This notebook follows an antibody Fv, heavy chain (HC) and light chain (LC), against a MORN repeat-containing protein from Cryobacterium; the sequence used may be one domain of it. Structures and binding outcomes alike are computed from modelled complexes, not measured.

Target sequence: MPQLNDDHRPGGEHTERYADGGIKATGHRVNGELEGYWEWFRKDGSKMRSGYFSHSVQVGEWITYNRSSEPHKTTQLKPPPATG

Starting design, HC then LC: VH: EVQLQESGPSLVKPSQTLSLTCSVTGDDVDDDEWSWIRKFPGNKLEYMGYIILEGNTGYHPSLKSRISITRDTSKNQHYLQLSSVTTEDTATYYCANNGFDYWGEGTLVTVSA VL: DIVLTQSPATLSVTPGDSVSLSCRASQSIRKLLHWYQQKSHESPRLLIKYASTRASGIPSRFSGSGSGTDFTLSINSVETEDFGMYFCQQGSSQLYTFGGGTKLEIK

Predicted starting complex, target first:
Amino acid sequence: MPQLNDDHRPGGEHTERYADGGIKATGHRVNGELEGYWEWFRKDGSKMRSGYFSHSVQVGEWITYNRSSEPHKTTQLKPPPATG
Amino acid sequence: EVQLQESGPSLVKPSQTLSLTCSVTGDDVDDDEWSWIRKFPGNKLEYMGYIILEGNTGYHPSLKSRISITRDTSKNQHYLQLSSVTTEDTATYYCANNGFDYWGEGTLVTVSA
Amino acid sequence: DIVLTQSPATLSVTPGDSVSLSCRASQSIRKLLHWYQQKSHESPRLLIKYASTRASGIPSRFSGSGSGTDFTLSINSVETEDFGMYFCQQGSSQLYTFGGGTKLEIK
């Protein structure tokens, strides 16, 4: 379960859950934006998708998994321009 | 076991919008990536796009201005709309799950004046 | 976009022959290459995933090999039920793409 304030920064680890308590999505938010590595799961617990964000923009390696949690598609996305 | 079935008109006039439905049983339409693929005369397959997660979509760039994929979780269906069709859009349209281990039967759509 | 080139376009064989079908990618796709069979009046059927892993229920006479840019689907002792179209498909770009197909037909 994510900590909304585990280091007292705005944002932090974030977990979304299905009604039965299973994990639907997990990752990190910084100032309300998606940041770093994120994973999504199906209702049966199998991994559905994973990838990286920078300021809520998809970057880096993105993987879509089949129902056996095997990578079916892997896409490498360009990082956003450096902000300095 | 997952089953997919396409439905919609078999004949569409040029400039109209093609609208197809994929009905899903054995899985939830909000619990996987769902795709549309078409097969042209001459056996060429083209991936059209997908819907996943909270309704996020991705589309083939050549179709991006004309395509829309949506879903209705209460009916357990997802939909393809392709606007401004021409005879070059004549194809058999399939829906498929992630991993493409389950495909619908396909529906032939002919675009003709 | 990653282009997949399948050869030959048509392969005419007698049942019992062993055959190889080629798929070449325009750039490396590592092992993210899948093979499908489509018989007349049927939808595509997944045969081989990740270049070499047979999908569930696929007979052992089907096998796949390759990585990078050059991939092969092999059929040992073709049976009459094997005639039809074979497509390769890559999952290593923003767009899935399919090869143009190889028609396996009776000689």
């Amino acid at each position: 379960m994510p900590q909304l304030n585990d280091d007292h920064r705005p944002g932090g680890e974030h977990t979304e859950r299905y009604a039965d308590g299973g994990i639907k999505a997990t990752g990190h938010r910084v100032n309300g934006e998606l940041e770093g590595y994120w994973e999504w799961f199906r209702k049966d617990g199998s991994k559905m998708r994973s990838g990286y964000f920078s300021h809520s923009v998809q970057v880096g390696e993105w993987i879509t998994y089949n129902r056996s949690s095997e990578p079916h598609k892997t896409t490498q996305l360009k990082p956003p321009p450096a902000t300095g | 076991e997952v089953q997919l079935q396409e439905s919609g008109p078999s004949l569409v006039k040029p400039s109209q919008t093609l609208s197809l439905t994929c009905s899903v049983t054995g899985d939830d339409v909000d619990d996987d990536e769902w795709s549309w693929i078409r097969k042209f005369p001459g056996n060429k397959l083209e991936y059209m796009g997908y819907i996943i997660l909270e309704g996020n979509t991705g589309y083939h760039p050549s179709l991006k201005s004309r395509i829309s994929i949506t879903r209705d979780t209460s009916k357990n269906q997802h939909y393809l709309q392709l606007s401004s069709v021409t005879t070059e859009d004549t194809a058999t349209y399939y829906c498929a799950n992630n991993g493409f281990d389950y495909w619908g039967e396909g529906t032939l759509v002919t675009v003709s004046a | 976009d990653i282009v997949l080139t399948q050869s030959p376009a048509t392969l005419s064989v007698t049942p019992g022959d062993s055959v190889s079908l080629s798929c070449r990618a325009s750039q490396s796709i590592r092992k993210l290459l899948h093979w499908y069979q489509q018989k007349s009046h049927e939808s595509p059927r997944l045969l081989i995933k990740y270049a070499s892993t047979r999908a569930s229920g696929i007979p052992s006479r089907f096998s796949g090999s390759g990585s990078g840019t050059d991939f092969t689907l092999s059929i040992n002792s073709v049976e009459t039920e094997d005639f039809g179209m074979y497509f390769c498909q890559q999952g290593s770009s923003q767009l899935y793409t399919f090869g143009g197909g190889t028609k396996l037909e009776i000689k």

Numbering is sequential along each chain, not an antibody scheme. Every mutant is compared with the parent, meaning the best design so far.

In the starting model, CDR-H1 brings a run of acidic residues to a basic patch on the target. HC D27 pairs with target R67, D28 and D30 with K43, and D32 with R42, while D31 reaches all three of those target residues. HC E33 pairs with target K73. In CDR-H2, I52 rests against target M48 and R49, L53 against W40, and E54 pairs with K24. LC covers the target stretch from E70 to T75, with K49 pairing with E70, Y50 lying over E70 and P71, and L32, H34, G91, S93 and Y96 lining H72 to T75.

Mutant 1: HC D31G/I52F

The parent is the starting design. D31, in CDR-H1, forms a salt bridge with target R67, a side-chain H-bond to the backbone of K43, and backbone H-bonds to R42 and R67. I52, in CDR-H2, sits against target M48 and R49. One edit strips away a charged side chain; the other enlarges a greasy one.

The pair is predicted to be neutral, and the parent stays. G31 keeps only a backbone-to-backbone H-bond with target K43, and F52 still covers R49. HC D32 adds a salt bridge with R67, which may make up for part of what D31 gave, though the pair cannot show what each edit does alone.

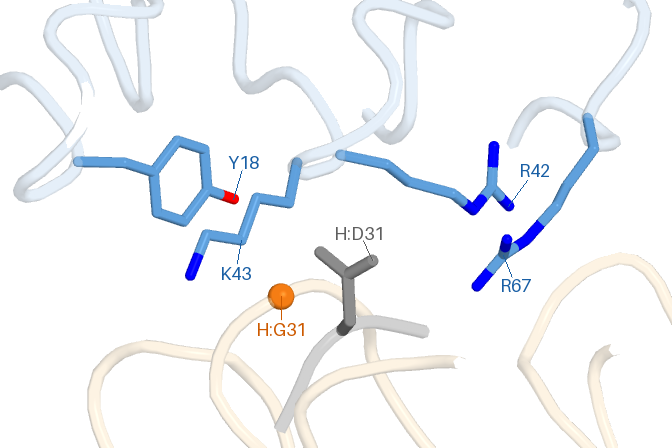
HC D31G, old side chain gray, new one orange, with target residues Y18, R42, K43 and R67 in blue. Throughout, dashed lines are the polar contacts of just the one model drawn; the text counts only contacts that most of the models share.

Mutant 2: HC D30E

D30 lies in CDR-H1 and forms a salt bridge with target K43. The edit keeps the negative charge and lengthens the side chain.

A predicted loss, plain in size; the parent is kept. E30 still pairs with target K43, so missing charge is not the explanation. Elsewhere, D31 loses its backbone H-bond to R67. The longer side chain may suit this crowded acidic loop less well, but the contacts do not settle it.

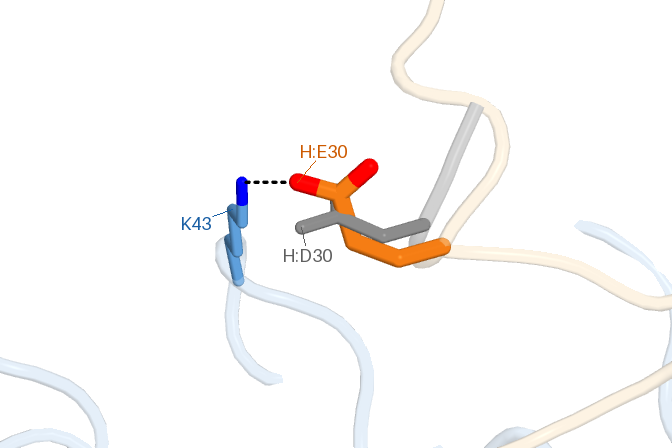
HC D30E with target residue K43.

Mutant 3: HC D32S

D32, also in CDR-H1, forms a salt bridge with target R42. Serine is small and polar but carries no charge.

This edit is predicted to weaken binding by a large margin, so the parent does not change. The model cannot place S32 reliably, and no new contacts can be read. The likely reason is the lost negative charge opposite a basic target residue.

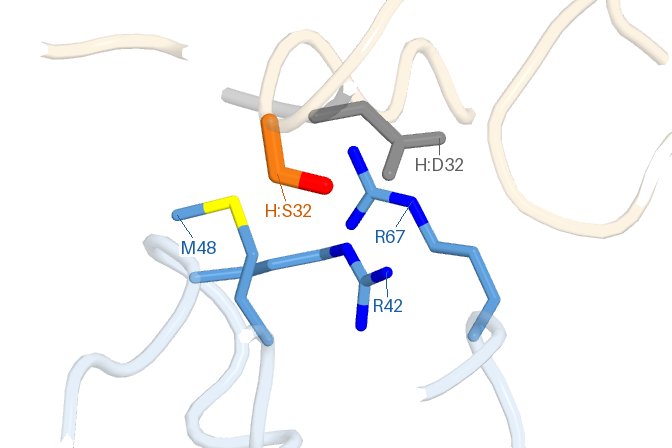
HC D32S, the variant laid onto the parent's pose, with target residues R42, M48 and R67.

Mutant 4: LC S93T

S93 is in CDR-L3, where its backbone H-bonds to target T75. Threonine keeps the hydroxyl and adds a methyl group.

The edit is predicted to be neutral, and the parent carries on. T93 now only grazes target K73, T74 and T75, without the earlier H-bond. The two side chains are similar in size and polarity, which probably explains the small effect.

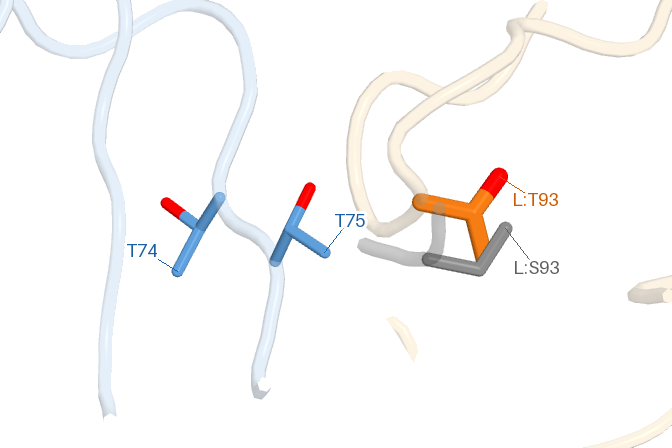
LC S93T with target residues T74 and T75.

Mutant 5: HC D31Q/LC K49Y

HC D31 has the contacts with target R42, K43 and R67 described above. LC K49, a framework residue, forms a salt bridge with target E70. Both edits replace a charged side chain with an uncharged one.

Binding is predicted to weaken plainly, and the parent remains. Neither new residue is placed with confidence. Each edit removes a charge that faced its opposite on the target, a plausible cause, but the two losses cannot be separated.

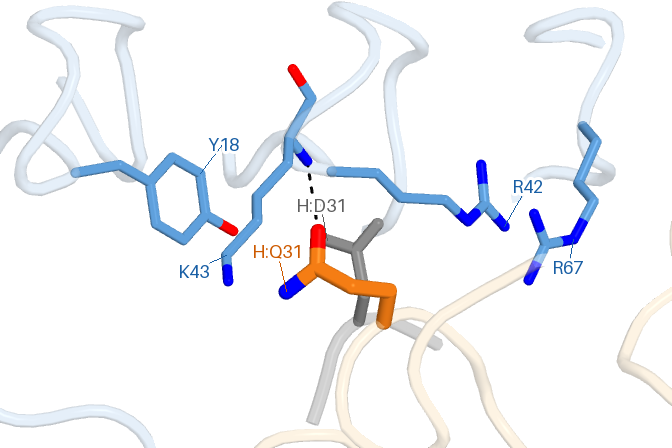
HC D31Q with target residues Y18, R42, K43 and R67.

Mutant 6: HC D28S/D31Y

Both positions are in CDR-H1. D28 forms a salt bridge with target K43, and D31 engages R42, K43 and R67. The edits bring in a small polar residue and a large aromatic one.

The pair is predicted to be strongly deleterious; the parent holds. The model offers no dependable position for S28 or Y31. Two negative charges vanish from a loop facing target lysine and arginine, which probably matters, although neither edit can be blamed alone.

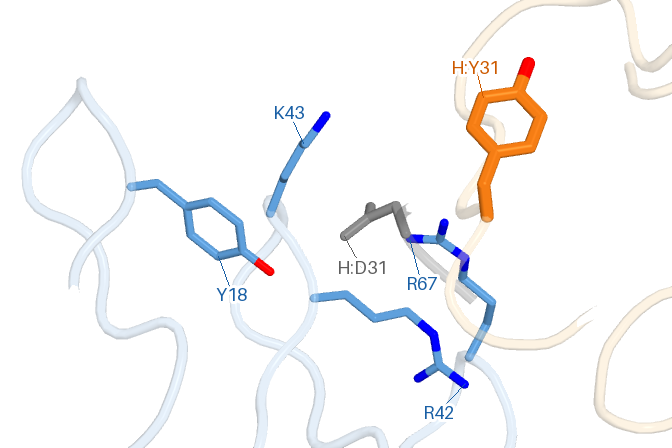
HC D31Y, the variant laid onto the parent's pose, with target residues Y18, R42, K43 and R67.

Mutant 7: HC I52V

I52 fills a spot in CDR-H2 against target M48 and R49. Valine is also greasy but one carbon smaller.

A large predicted loss follows, and I52 stays in the parent. V52 has no trustworthy placement. Reduced bulk against M48 and R49 is the likely problem; the larger F52 appeared earlier in a pair that held its ground.

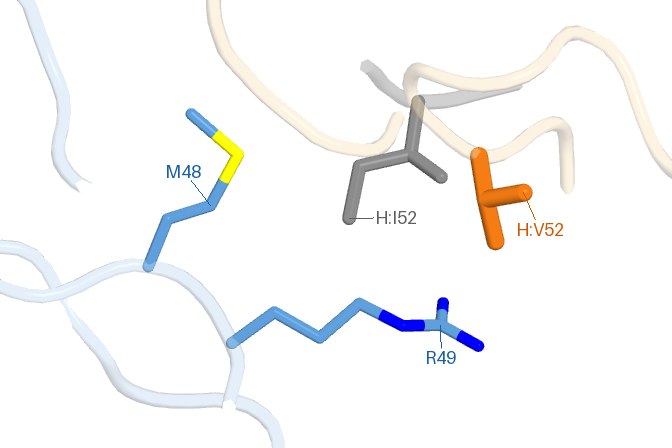
HC I52V with target residues M48 and R49.

Mutant 8: HC Y50F

Y50, in CDR-H2, lies at the edge of contact with target R49 and K73. The edit removes only its hydroxyl.

The edit is predicted to be deleterious, plainly so, and the parent stands. F50 just brushes target K73. Elsewhere, HC E54 loses its salt bridge with K24 and LC S93 its backbone H-bond to T75, while HC D31 gains an H-bond to Y18. Losing a polar group near two basic residues may contribute.

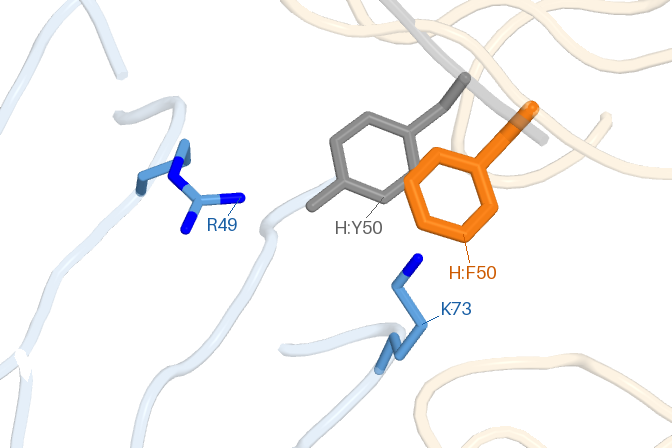
HC Y50F with target residues R49 and K73.

Mutant 9: HC N98E/LC Y50R

HC N98, in CDR-H3, makes a side-chain H-bond to the backbone of target Y65. LC Y50, in CDR-L2, lies over target E70 and P71 and H-bonds to the backbone of P71. The edits add a negative charge on HC and a positive one on LC.

Together they give a predicted gain, and both are carried forward in a new parent. HC E98 now sits against target T64, and LC R50 forms a salt bridge with E70. HC D31 loses its contacts with R67, while D32 gains a salt bridge there. The new R50 charge pairing is a sensible reason, but no mutant isolates it from N98E.

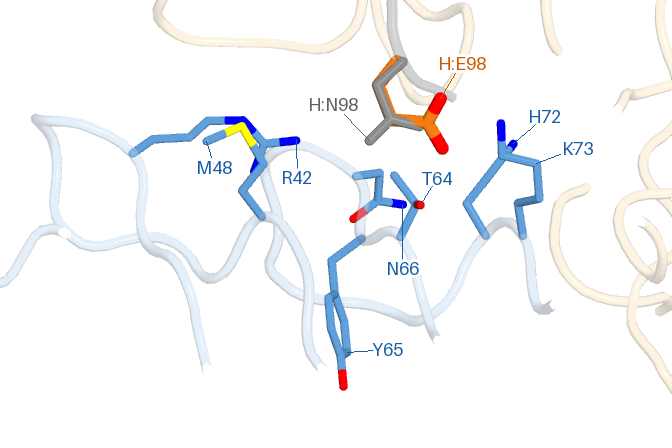
HC N98E with target residues R42, M48, T64, Y65, N66, H72 and K73.

Mutant 10: HC Y50R/LC L32A

In the new parent, HC Y50 skims target K73, and LC L32, in CDR-L1, lies against T74. The edits place a positive charge on HC and trim a greasy side chain on LC.

The result is a large predicted loss, so the parent is retained. HC R50 faces the like charge of target K73, and LC A32 has no steady contact. HC E33 loses its salt bridge with K73, and LC R50 its salt bridge with E70. Charge repulsion and lost greasy surface are both reasonable suspects, and the pair does not divide them.

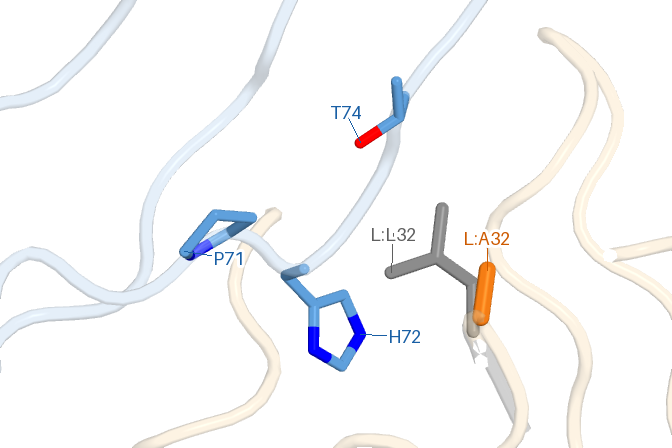
LC L32A with target residues P71, H72 and T74.

Mutant 11: LC Q94W

Q94 is in CDR-L3, and its backbone H-bonds to target K73. Tryptophan replaces a medium-sized polar side chain with a very large aromatic one.

Binding is predicted to weaken greatly; Q94 remains in the parent. W94 cannot be positioned with confidence. Its bulk probably does not fit where the loop runs close to the target.

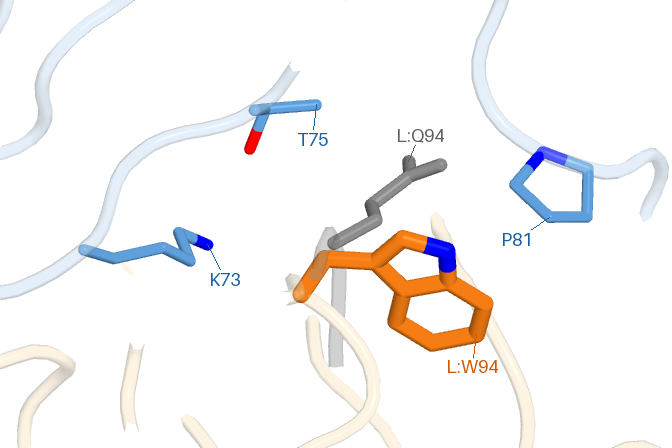
LC Q94W with target residues K73, T75 and P81.

Mutant 12: LC L32P/G91Y

L32 rests against target T74, and G91, in CDR-L3, shares a backbone-to-backbone H-bond with the same residue. Proline alters the first position, while tyrosine adds a large side chain where glycine has none.

This mutant is predicted to be far worse than the parent, which goes on unchanged. Neither P32 nor Y91 has a reliable pose. Added bulk at G91 may crowd the close backbone contact, but L32P could be equally responsible.

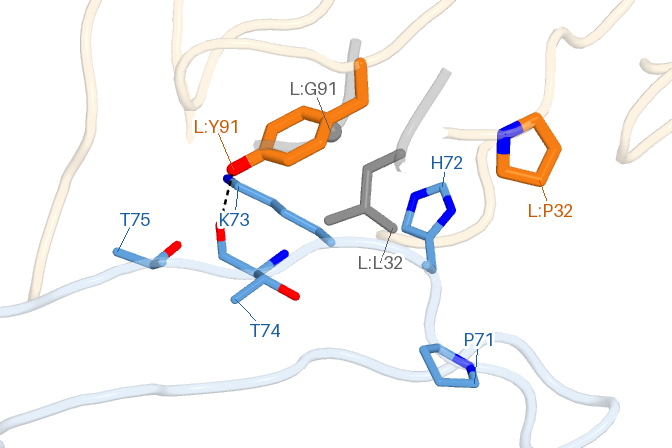
LC G91Y and L32P with target residues P71, H72, K73, T74 and T75.

Mutant 13: HC F100D

F100, in CDR-H3, hardly meets the target, only skimming H72. The edit exchanges a greasy aromatic ring for a small, negatively charged side chain.

The edit alone is predicted to strengthen binding plainly, and D100 joins the parent. D100 lies against target N66 and R67 and makes a side-chain H-bond to the backbone of R67. HC D31 regains its salt bridge with R67. An acidic residue near this arginine suits the charge of the site, a likely source of the gain.

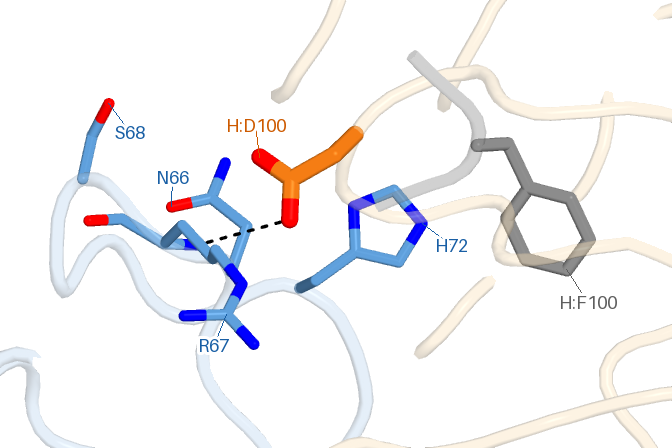
HC F100D with target residues N66, R67, S68 and H72.

Mutant 14: LC L95P

L95 is in CDR-L3 but has no steady contact with the target. Proline is more rigid and less bulky.

A plain predicted gain makes this the new parent, with P95 carried forward. P95 does not touch the target steadily either, and neighbouring Q94 loses its contact with T75. The contacts therefore do not explain the improvement; a steadier loop is possible but not shown.

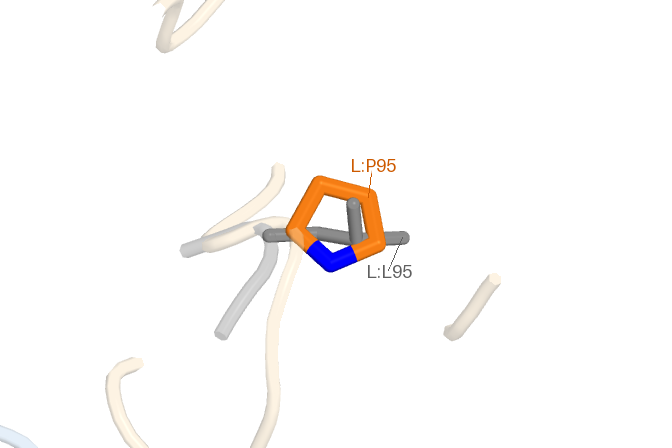
LC L95P, with no target residue close enough to be drawn.

Mutant 15: HC D27S/LC G91D

HC D27, in CDR-H1, forms a salt bridge with target R67. LC G91 keeps its backbone-to-backbone H-bond with T74. One edit removes a negative charge, and the other introduces one along with a side chain.

The pair is predicted to be highly deleterious, and the parent is kept. Neither S27 nor D91 is placed dependably. Losing the charge opposite R67 is a likely contributor, but G91D may cost as much or more.

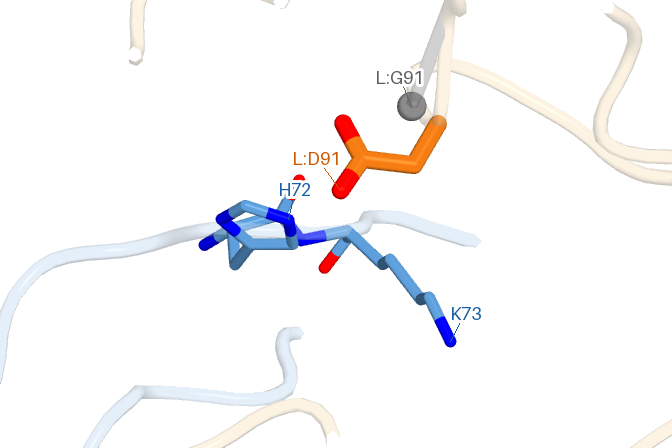
LC G91D, the variant laid onto the parent's pose, with target residues H72 and K73.

Mutant 16: HC S35N

S35, in CDR-H1, H-bonds to target K73. Asparagine is polar too, but larger.

A predicted loss, plain rather than large, leaves S35 in the parent. N35 merely brushes K73. HC Y47 also loses its H-bond to K73, and G99 its backbone H-bond to N66, though D100 gains an H-bond to H72. The extra size probably disturbs a tight spot.

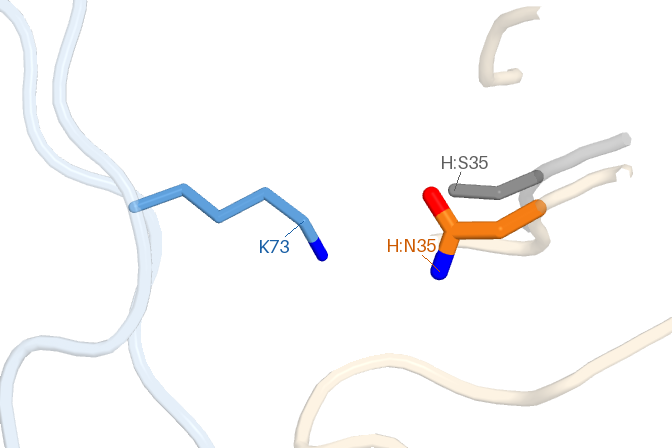
HC S35N with target residue K73.

Mutant 17: HC D30L/E54Q

D30 forms a salt bridge with target K43, while E54, in CDR-H2, lies at the fringe of contact with M1 and K24. Both edits remove a negative charge.

The pair is predicted to weaken binding plainly, and the parent stands. Neither L30 nor Q54 holds a steady contact. HC D31 also lets go of target R42 and K43. Lost charge facing K43 is the likelier cause, though E54Q cannot be cleared.

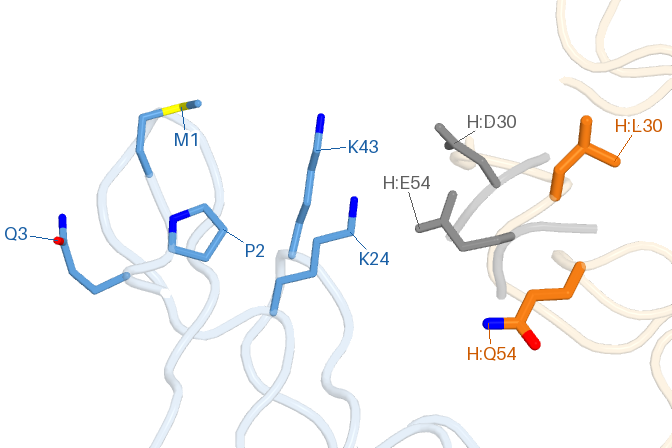
HC E54Q and D30L with target residues M1, P2, Q3, K24 and K43.

What this target wants

The overall best is mutant 14, which carries HC N98E/F100D and LC Y50R/L95P. It is predicted to bind far more strongly than the starting design.

Final design, HC then LC: VH: EVQLQESGPSLVKPSQTLSLTCSVTGDDVDDDEWSWIRKFPGNKLEYMGYIILEGNTGYHPSLKSRISITRDTSKNQHYLQLSSVTTEDTATYYCANEGDDYWGEGTLVTVSA VL: DIVLTQSPATLSVTPGDSVSLSCRASQSIRKLLHWYQQKSHESPRLLIKRASTRASGIPSRFSGSGSGTDFTLSINSVETEDFGMYFCQQGSSQPYTFGGGTKLEIK

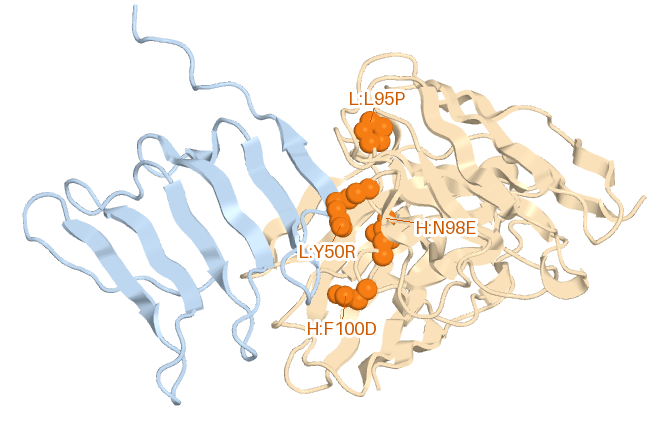
The whole final complex, target pale blue and binder pale orange, with the side chains that differ from the start as orange spheres.

The predictions favor an acidic CDR-H1 against target R42, K43 and R67. The evidence is clearest at HC D32, where serine alone is costly, and at D30, where even glutamate is worse. D27 and D28 look useful too, but were changed only in pairs. D31 is less clear: glycine passes in one pair, while glutamine and tyrosine appear in losing ones. In CDR-H3, D100 is favored on its own, and E98 only as part of a pair.

HC position 52 wants greasy bulk against M48 and R49; isoleucine serves, and valine falls short. HC Y50 is best left as tyrosine, and a positive charge there, near target K73, is a risk. HC S35 favors staying small.

On LC, basic side chains at 49 and 50 suit target E70, though each was tested only alongside another edit. L32 and G91 are best kept, with the same caution. Position 93 tolerates threonine, Q94 should not become tryptophan, and P95 helps for reasons the contacts do not reveal.